The site on this target is a strand-rich surface where acidic and basic side chains alternate at close range, broken by a few apolar patches and a rim of asparagines and glutamines. An antibody that lands here has to match charge with opposite charge, find the small greasy spots, and satisfy the polar rim, all without crowding a fairly flat surface. The target is a polymer-forming cytoskeletal protein from Planctomycetota, and the binder is an antibody Fv, a heavy and a light variable domain. Structures and binding effects alike are computed from models; none has been tested at the bench.

Target sequence: MAENSGGNTVIGSDASFKGEITFEGAMRVDGKFEGKIHSKGKLSLGRTAEIQAEVNAAHVTIEGGFRGQVSAQDRVEIAATARVQGDIRSTKLVVAEGATLVGNVNVSPDALKGSAPVNPQQPRPPEPPRR

Starting binder: VH: QVQLVQSGSELKKPGASVKVSCKASGYNFKFFNINWVRQAPGQGLEWMGWIGPGSGGATYAQGFTGRFVFSLDTSVSTAYLQISSLKAEDTAVYYCARLAEGEDDPFDLLLGLGVWGQGTTVTVSS VL: DIQMTQSPSTLSASVGDRVTITCRASQSIYDDLAWYQQKPGKAPKLLIYKASTLQSGVPSRFSGSGSGTEFTLTISSLQPDDFATYYCQQGRYLPWTFGQGTKLEIK

The two are predicted to dock like this:
Amino acid sequence: MAENSGGNTVIGSDASFKGEITFEGAMRVDGKFEGKIHSKGKLSLGRTAEIQAEVNAAHVTIEGGFRGQVSAQDRVEIAATARVQGDIRSTKLVVAEGATLVGNVNVSPDALKGSAPVNPQQPRPPEPPRR
Amino acid sequence: QVQLVQSGSELKKPGASVKVSCKASGYNFKFFNINWVRQAPGQGLEWMGWIGPGSGGATYAQGFTGRFVFSLDTSVSTAYLQISSLKAEDTAVYYCARLAEGEDDPFDLLLGLGVWGQGTTVTVSS
Amino acid sequence: DIQMTQSPSTLSASVGDRVTITCRASQSIYDDLAWYQQKPGKAPKLLIYKASTLQSGVPSRFSGSGSGTEFTLTISSLQPDDFATYYCQQGRYLPWTFGQGTKLEIK
Repeated sequence: MAENSGGNTVIGSDASFKGEITFEGAMRVDGKFEGKIHSKGKLSLGRTAEIQAEVNAAHVTIEGGFRGQVSAQDRVEIAATARVQGDIRSTKLVVAEGATLVGNVNVSPDALKGSAPVNPQQPRPPEPPRR
Repeated sequence: QVQLVQSGSELKKPGASVKVSCKASGYNFKFFNINWVRQAPGQGLEWMGWIGPGSGGATYAQGFTGRFVFSLDTSVSTAYLQISSLKAEDTAVYYCARLAEGEDDPFDLLLGLGVWGQGTTVTVSS
Repeated sequence: DIQMTQSPSTLSASVGDRVTITCRASQSIYDDLAWYQQKPGKAPKLLIYKASTLQSGVPSRFSGSGSGTEFTLTISSLQPDDFATYYCQQGRYLPWTFGQGTKLEIK
């Protein structure tokens, strides 16, 4: 796949990690992770993932369970199977119908330029699922 | 064990300010929102909003977008509710609360408010 | 805002009775409803979430049912410890809203 050609780190569904990971290209997590994730690349959290983390990346796709904070320079995508609690900051946010999202969202061109969080009530997709 | 312990009751005059604290223990504070719930004397429960421990971003219910401010100090796992320019109608019990966790899926975040502080009574009278 | 309406507002019953409290939402909240018990001077206690799932540690005489706009809390055999006020709460849409409460008096 062309989108994974810059580097390939996979944490499988039977793995459990606690700590801090830095990666350059792409990483997929299908297992359990607690800690910090830093990258200028793409992070994919699969359907079986159970993540409690502070995440900084360019792209973040969430299909599984996530609790914590996400800062994504380019985009956050919340899939229909995702169950997310926490803060999201990004220039773009896509939330699929069916996703659960409980938390504060800051989506703007300036979300990551060091501005203090501004948290007015933000628009949500129709019927945000609270599973 | 997961706990939320609130500061003691306050007696204030109109126009003053109050700051209620909510100290969390027994879980990783930075991964859960703290909700604030108001109960005026003889009345029901009213969700005021929540604050996320990451950026400290807050969401307020419509009636609470002015004089009510949520804040955090993550170094001591404590959330705060500050009410400025107190009015008699602010007399109430104020609760902090956190979502329950599911036994089968700890990321099922729609479990209702399973952890509550004991409440802080704020009384505003001349 | 989603209006949550409970009935009755007050209910008197005897120990051993079967008691039913109802909660109506102004629009569909699917199954995103929780029930709480509150005793005077105490914080609310979560009883039921997702309309029908019993919270850990809650006695099995409590049960919930319903979906969409109509929900019920049932106590199958009332005990003295069940004297309290009961609230429903929808968790589907912000702001989260509570019903006005049902005071259960044991007589």

Residues are numbered sequentially along each chain, not by an antibody scheme. In the starting model the heavy chain does nearly all the work. Its Phe31 and Phe107 lie over the target's strands, Glu101 and Asp105 form salt bridges with the target's Arg67 and Arg83, and Trp50 sits against the target's Val102 and Gly103. This design is the first incumbent.

## Candidate 1: heavy-chain G54Y

Gly54 lies in CDR-H2 and only grazes the target's Gln69 and Asp87. The substitution puts a large aromatic ring where there was no side chain. With G54Y, the association of this binder with the target is predicted to deteriorate, and the incumbent stays. The model settles on no reliable placement for Tyr54, so its contacts can't be read. A likely reason is size: a bulky ring may not fit where glycine passes close to the surface.

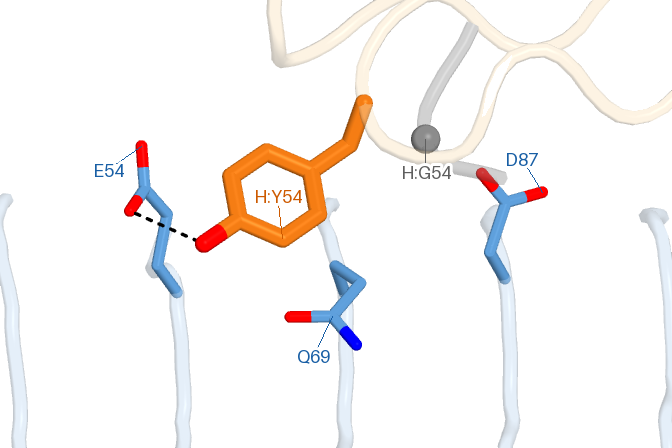
Close-up of heavy-chain G54Y with the target's Glu54, Gln69 and Asp87; the old side chain is gray, the new one orange and the target's residues blue. Only one of the repeated predictions is pictured each time, with dashes for its possible hydrogen bonds; the text goes by what most predictions agree on, which may be fewer bonds.

## Candidate 2: heavy-chain F31I

Phe31, in CDR-H1, rests on the target's Glu34, Gln52, Ala53, Arg67 and Gly68, a broad footprint for one side chain. Isoleucine keeps the apolar character but gives up the ring. Regarding the target, the F31I variant is modelled as a worse binder than the incumbent, which is retained. The position of Ile31 is not predicted with confidence. The smaller, non-aromatic side chain probably covers less of this mixed patch.

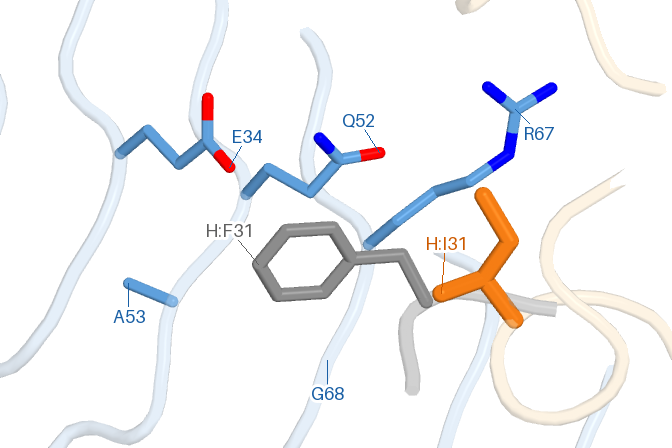
Close-up of heavy-chain F31I with the target's Glu34, Gln52, Ala53, Arg67 and Gly68.

## Candidate 3: heavy-chain G57L

Gly57, in CDR-H2, makes a backbone hydrogen bond to the target's Asn104 and has no side chain to add to it. The G57L variant of this binder is predicted to be a stronger binder than the incumbent, and it becomes the new one. Leu57 keeps the backbone hydrogen bond and lays its side chain against Asn104. The pose shifts: heavy-chain Leu109 gains contact with the target's Arg83, while Ser55 loses a backbone hydrogen bond to Asp87. The gain plausibly comes from filling space that glycine left empty.

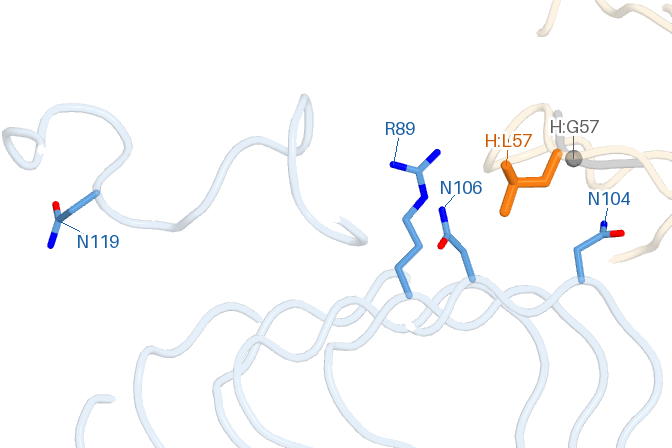
Close-up of heavy-chain G57L with the target's Arg89, Asn104, Asn106 and Asn119.

## Candidate 4: heavy-chain F32Y, G52D and L57R

Three substitutions arrive together. Phe32 in CDR-H1 packs against the target's Arg67; Gly52 in CDR-H2 lies lightly near Asp87 and Asn104; Leu57 holds Asn104 as just described. The triple variant is expected to be a much looser binder than the incumbent, which remains in place. None of the three new side chains has a trustworthy position in the model. Asp52 would bring negative charge towards the target's Asp87, which may contribute, but nothing here separates the three effects.

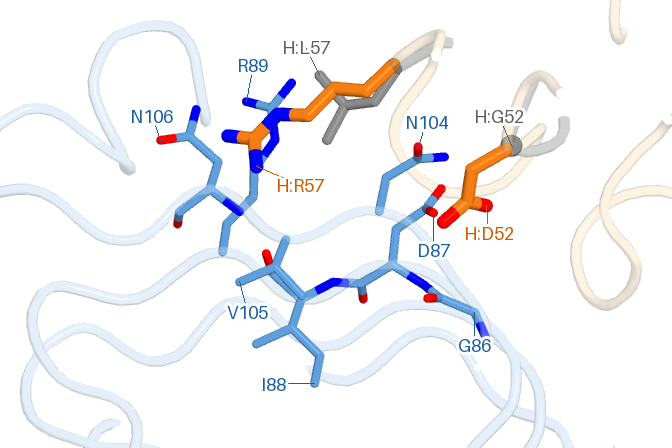
Close-up of heavy-chain L57R and G52D, laid onto the earlier design's pose, with target residues including Asp87, Arg89, Asn104 and Asn106.

## Candidate 5: heavy-chain L99Y

Leu99, in CDR-H3, makes only slight contact with the target's Gln85 and Val102. Tyrosine is larger and brings a hydroxyl. With L99Y, the association of this binder with the target is predicted to hold at about the same level, so the incumbent is kept. Tyr99 does pack against Val102, and the pose shifts. The added contact might be offset by that shift, though the contacts alone don't settle it.

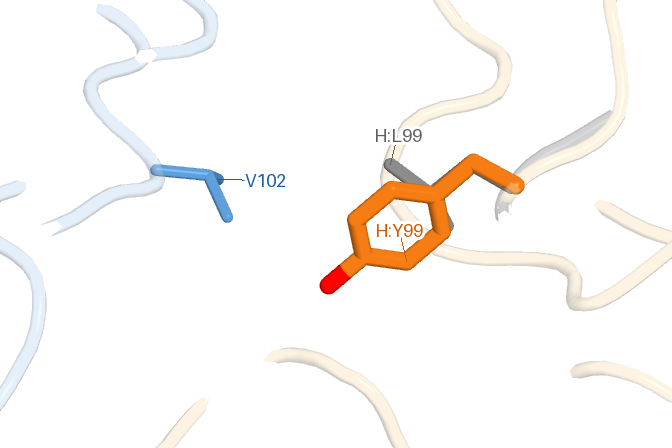
Close-up of heavy-chain L99Y, the old binder laid onto the new pose, with the target's Val102.

## Candidate 6: heavy-chain N33L

Asn33, in CDR-H1, sits near the middle of the interface, lightly touching the target's Gln85, Asp87, Val102, Gly103 and Asn104. Leucine is similar in size but apolar. Regarding the target, the N33L variant is predicted to be a far better binder than the incumbent, and it takes over. Leu33 packs on Gln85, Val102 and Gly103, and its backbone hydrogen-bonds to Gln85. Heavy-chain Leu109 also reaches Val102, while Leu110 lets go of Thr100. An apolar side chain probably suits the neighborhood of Val102 better than an amide does.

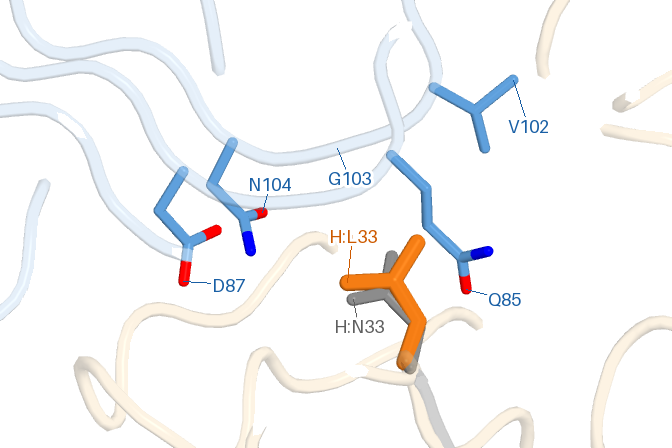
Close-up of heavy-chain N33L, the old binder laid onto the new pose, with the target's Gln85, Asp87, Val102, Gly103 and Asn104.

## Candidate 7: heavy-chain L99N and L109R, light-chain D31N

Leu109 in CDR-H3 is a substantial contact, covering the target's Arg83, Val84, Gln85, Thr100 and Val102. Leu99 nearby touches Gln85 and Val102 only lightly, and light-chain Asp31 in CDR-L1 has no stable contact with the target. The combined variant of this binder is predicted to be weaker than the incumbent, which stays. Arg109 retains little more than a graze of Thr100, and Asn99 a graze of Gln85. Heavy-chain Lys30 gains a salt bridge to the target's Glu54, but hydrogen bonds from Asn28 to Glu34 and from the Leu33 backbone to Gln85 disappear, as does Phe31's contact with Gly68. Placing arginine near the target's Arg83 is a plausible cost, though the three changes can't be told apart.

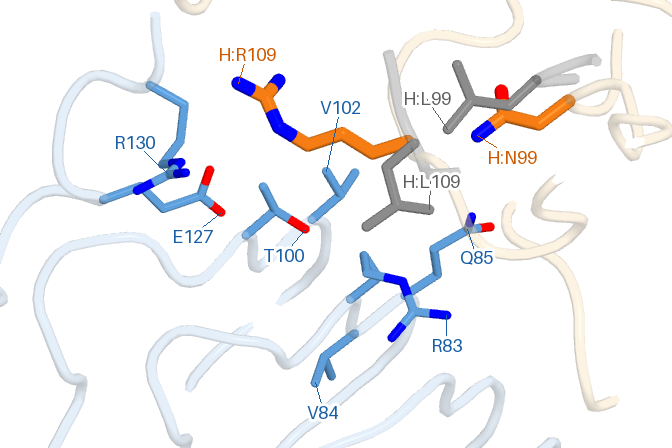
Close-up of heavy-chain L109R and L99N with target residues including Arg83, Val84, Gln85, Thr100 and Val102.

## Candidate 8: heavy-chain F31P

This substitution returns to Phe31 and its footprint on the target's Glu34, Gln52, Ala53, Arg67 and Gly68. Proline is compact and rigid, with no aromatic ring. The F31P variant is likely a far looser binder than the incumbent, according to the prediction, and is set aside. The model gives no dependable placement for Pro31. As with isoleucine, losing the large ring is the simplest explanation.

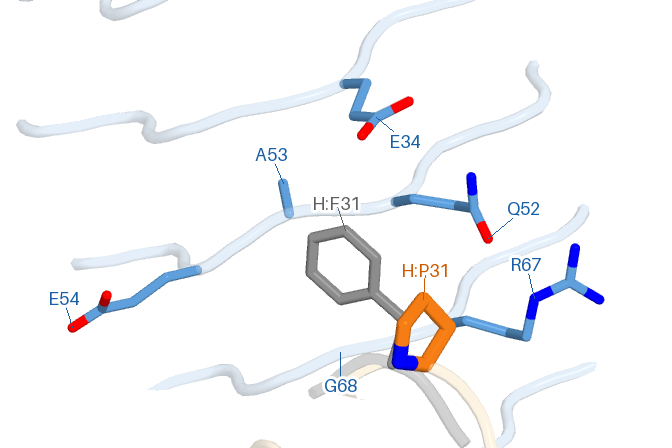
Close-up of heavy-chain F31P, laid onto the earlier design's pose, with the target's Glu34, Gln52, Ala53, Glu54, Arg67 and Gly68.

## Candidate 9: heavy-chain F107L

Phe107, in CDR-H3, covers the target's Glu50, Ile51, Gln52, Gly65, Phe66 and Arg67. Leucine is smaller but still apolar. With F107L, the association of this binder with the target is predicted to hold, and the incumbent is kept. Leu107 keeps every one of those contacts except Phe66, and heavy-chain Leu109 loses Val102. Here an apolar side chain of moderate size seems to be enough, perhaps because most of the footprint survives.

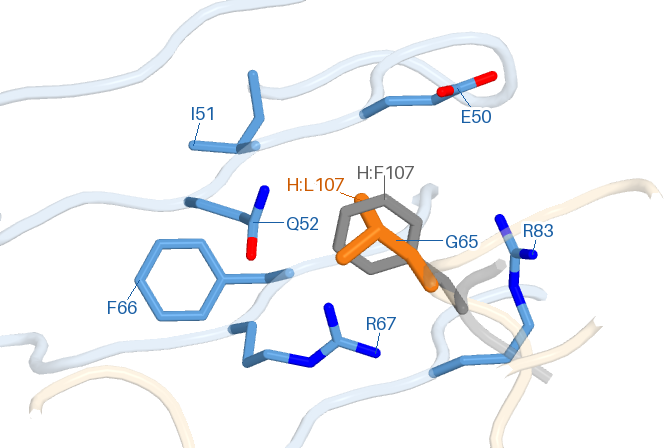
Close-up of heavy-chain F107L with the target's Glu50, Ile51, Gln52, Gly65, Phe66, Arg67 and Arg83.

## Candidate 10: heavy-chain F31L

The same kind of exchange is now made at Phe31, whose ring spans the target's Glu34, Gln52, Ala53, Arg67 and Gly68. Regarding the target, the F31L variant is modelled as a far worse binder than the incumbent, which remains. Leu31 still packs on Gln52, Ala53 and Arg67 but no longer on Glu34 or Gly68, and the pose shifts. Lys30 gains a salt bridge to Glu54 and Leu99 packs on Gln85, yet Asn28 loses its hydrogen bond to Glu34, and Leu33 loses both its backbone hydrogen bond to Gln85 and its packing there. Leucine is probably too small to span the patch that the ring covers.

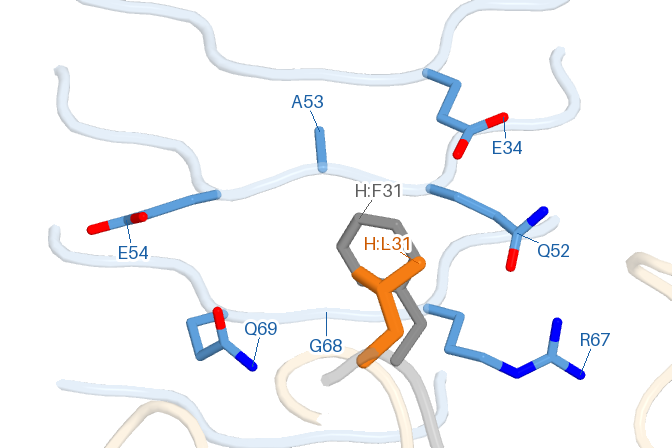
Close-up of heavy-chain F31L with the target's Glu34, Gln52, Ala53, Glu54, Arg67, Gly68 and Gln69.

## Candidate 11: heavy-chain L99V and P106V, light-chain D31V

Pro106, in CDR-H3, offers a backbone hydrogen bond to the target's Arg67. Leu99 touches Gln85 and Val102 slightly, and light-chain Asp31 has no lasting contact. The triple variant of this binder is predicted to be much weaker than the incumbent, which is retained. Val106 preserves the backbone hydrogen bond, Val99 grazes only Gln85, and light-chain Val31 stays clear of the target. Elsewhere, the Asn28 hydrogen bond to Glu34, the Leu33 backbone hydrogen bond to Gln85 and Phe31's contact with Gly68 are lost. These contacts don't show which substitution is responsible, or why the predicted loss is so large.

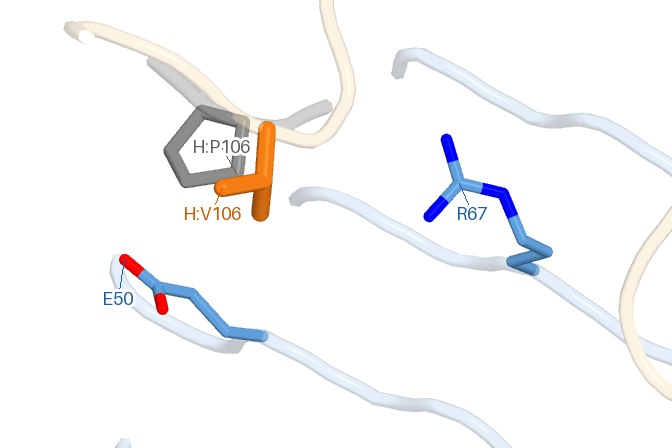
Close-up of heavy-chain P106V with the target's Glu50 and Arg67.

## Candidate 12: heavy-chain L110Y

In the incumbent, Leu110 of CDR-H3 has no stable contact with the target. Tyrosine adds bulk, a ring and a hydroxyl. The L110Y variant is likely on par with the incumbent in predicted binding, so nothing is carried forward. Tyr110 finds no stable target contact either, which fits the absence of any clear effect.

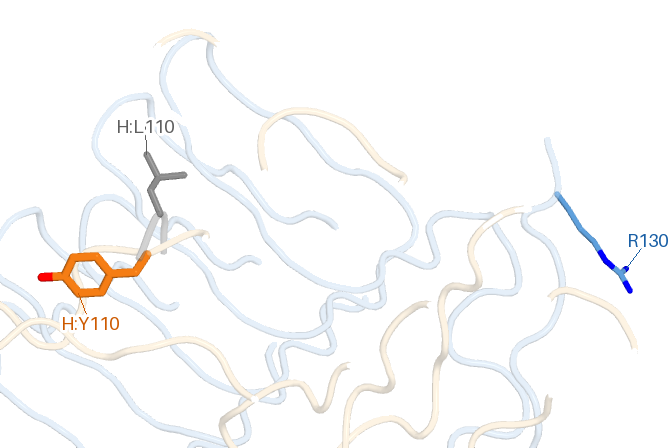
Close-up of heavy-chain L110Y with the target's Arg130.

## Candidate 13: heavy-chain L57Q, light-chain D31N and G91V

Leu57 packs on the target's Asn104 and hydrogen-bonds to it through its backbone. Light-chain Asp31 in CDR-L1 and Gly91 in CDR-L3 have no stable target contact. With these three substitutions, the association of this binder with the target is predicted to improve, and the variant becomes the incumbent. Gln57 keeps both interactions with Asn104 and adds a hydrogen bond to Asn106. Ser55 regains its backbone hydrogen bond to Asp87 and Leu110 packs on Thr100 and Val102, while Thr59 loses a backbone hydrogen bond to Asn104. The two light-chain residues still don't touch the target. A polar amide plausibly suits this asparagine-rich edge, but the light-chain changes can't be excluded as contributors.

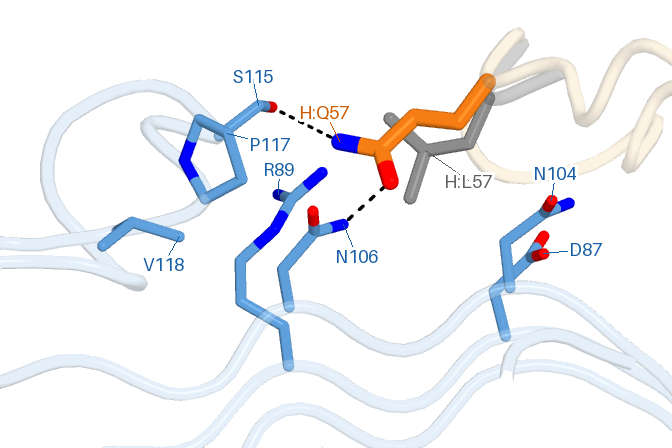
Close-up of heavy-chain L57Q with target residues including Asp87, Arg89, Asn104 and Asn106.

## Candidate 14: heavy-chain I51V

Ile51, in CDR-H2, comes only marginally close to the target's Asn104. Valine is one methylene shorter. Regarding the target, the I51V variant is predicted to be about as good a binder as the incumbent, which stays. Val51 keeps the same marginal contact, and light-chain Arg92 now packs on the target's Arg130. So small a change in an apolar side chain at the margin would be expected to matter little.

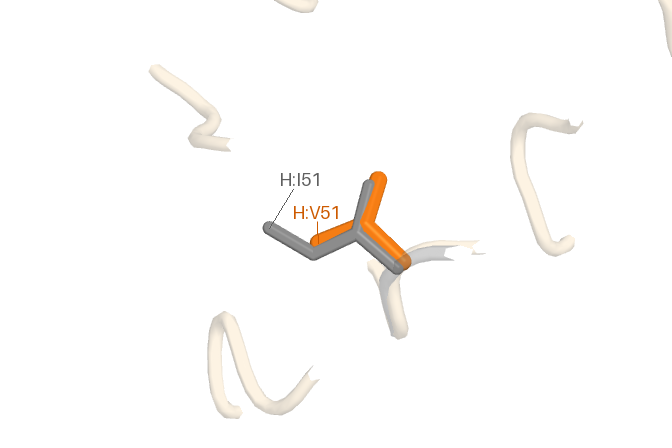
Close-up of heavy-chain I51V, where no target residue is close enough to be drawn.

## Candidate 15: heavy-chain P53R

Pro53, in CDR-H2, barely reaches the target's Asp87. Arginine brings length and positive charge to a region with acidic neighbors. The P53R variant of this binder is predicted to be weaker than the incumbent, which is kept. Arg53 does form a salt bridge with Glu54, packs on Gln69 and makes a backbone hydrogen bond to Asp87, which Gly54 also does. But the pose shifts, and Ser55 loses its hydrogen bonds and packing at Asp87. The new charge pairing may simply not repay what the shift costs.

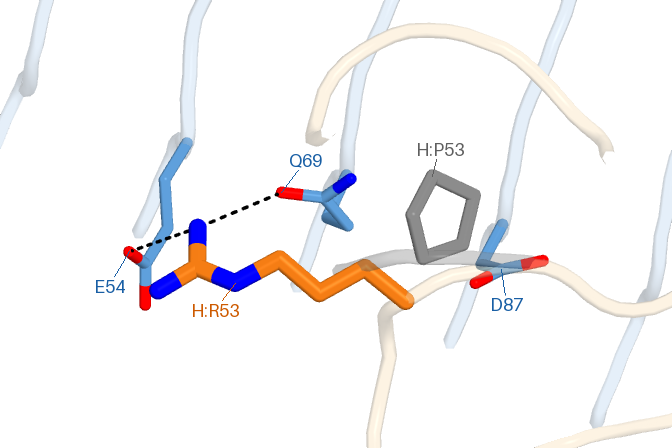
Close-up of heavy-chain P53R, the old binder laid onto the new pose, with the target's Glu54, Gln69 and Asp87.

## The best design and what this target wants

The overall best is candidate 13, which differs from the start by heavy-chain N33L and G57Q and light-chain D31N and G91V. It is predicted to bind far more strongly than the starting design.

Final binder: VH: QVQLVQSGSELKKPGASVKVSCKASGYNFKFFLINWVRQAPGQGLEWMGWIGPGSGQATYAQGFTGRFVFSLDTSVSTAYLQISSLKAEDTAVYYCARLAEGEDDPFDLLLGLGVWGQGTTVTVSS VL: DIQMTQSPSTLSASVGDRVTITCRASQSIYNDLAWYQQKPGKAPKLLIYKASTLQSGVPSRFSGSGSGTEFTLTISSLQPDDFATYYCQQVRYLPWTFGQGTKLEIK

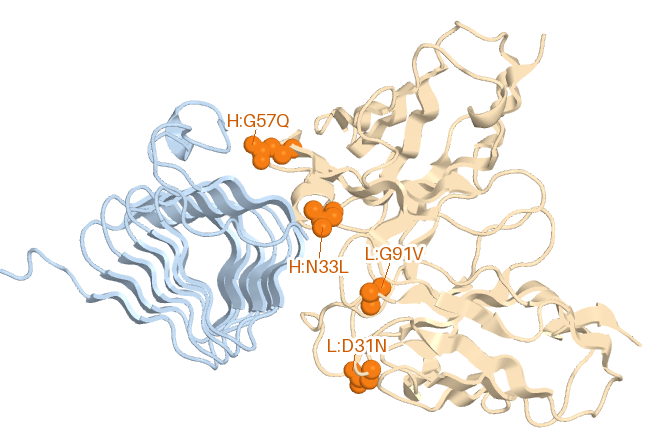
The whole final complex, with the target pale blue, the binder pale orange, and the side chains that differ from the start shown as orange spheres.

The predictions favor a heavy-chain-led interface. Position 31 carries much of it and wants phenylalanine: isoleucine, leucine and proline all score as losses, and other aromatics are untried. Position 33 favors leucine over asparagine, beside the target's Val102. Position 57 rewards a side chain that reaches Asn104. Leucine does better than glycine, and glutamine, which also reaches Asn106, looks better still, though it came with two light-chain changes. Arginine there appeared only within a failing triple.

Position 107 accepts phenylalanine or leucine. Position 109 probably wants to stay apolar, since arginine coincided with a loss, though in company. Acidic Glu101 and Asp105 pair sensibly with the target's Arg67 and Arg83, but were never varied. Positions 51 and 110 tolerate the single changes tried, as does 99 with tyrosine.

What to avoid, on these predictions, is bulk at Gly54 and arginine at Pro53, where even a new salt bridge comes with a disturbed pose. More broadly, a new contact is worth having only if the established ones around it survive.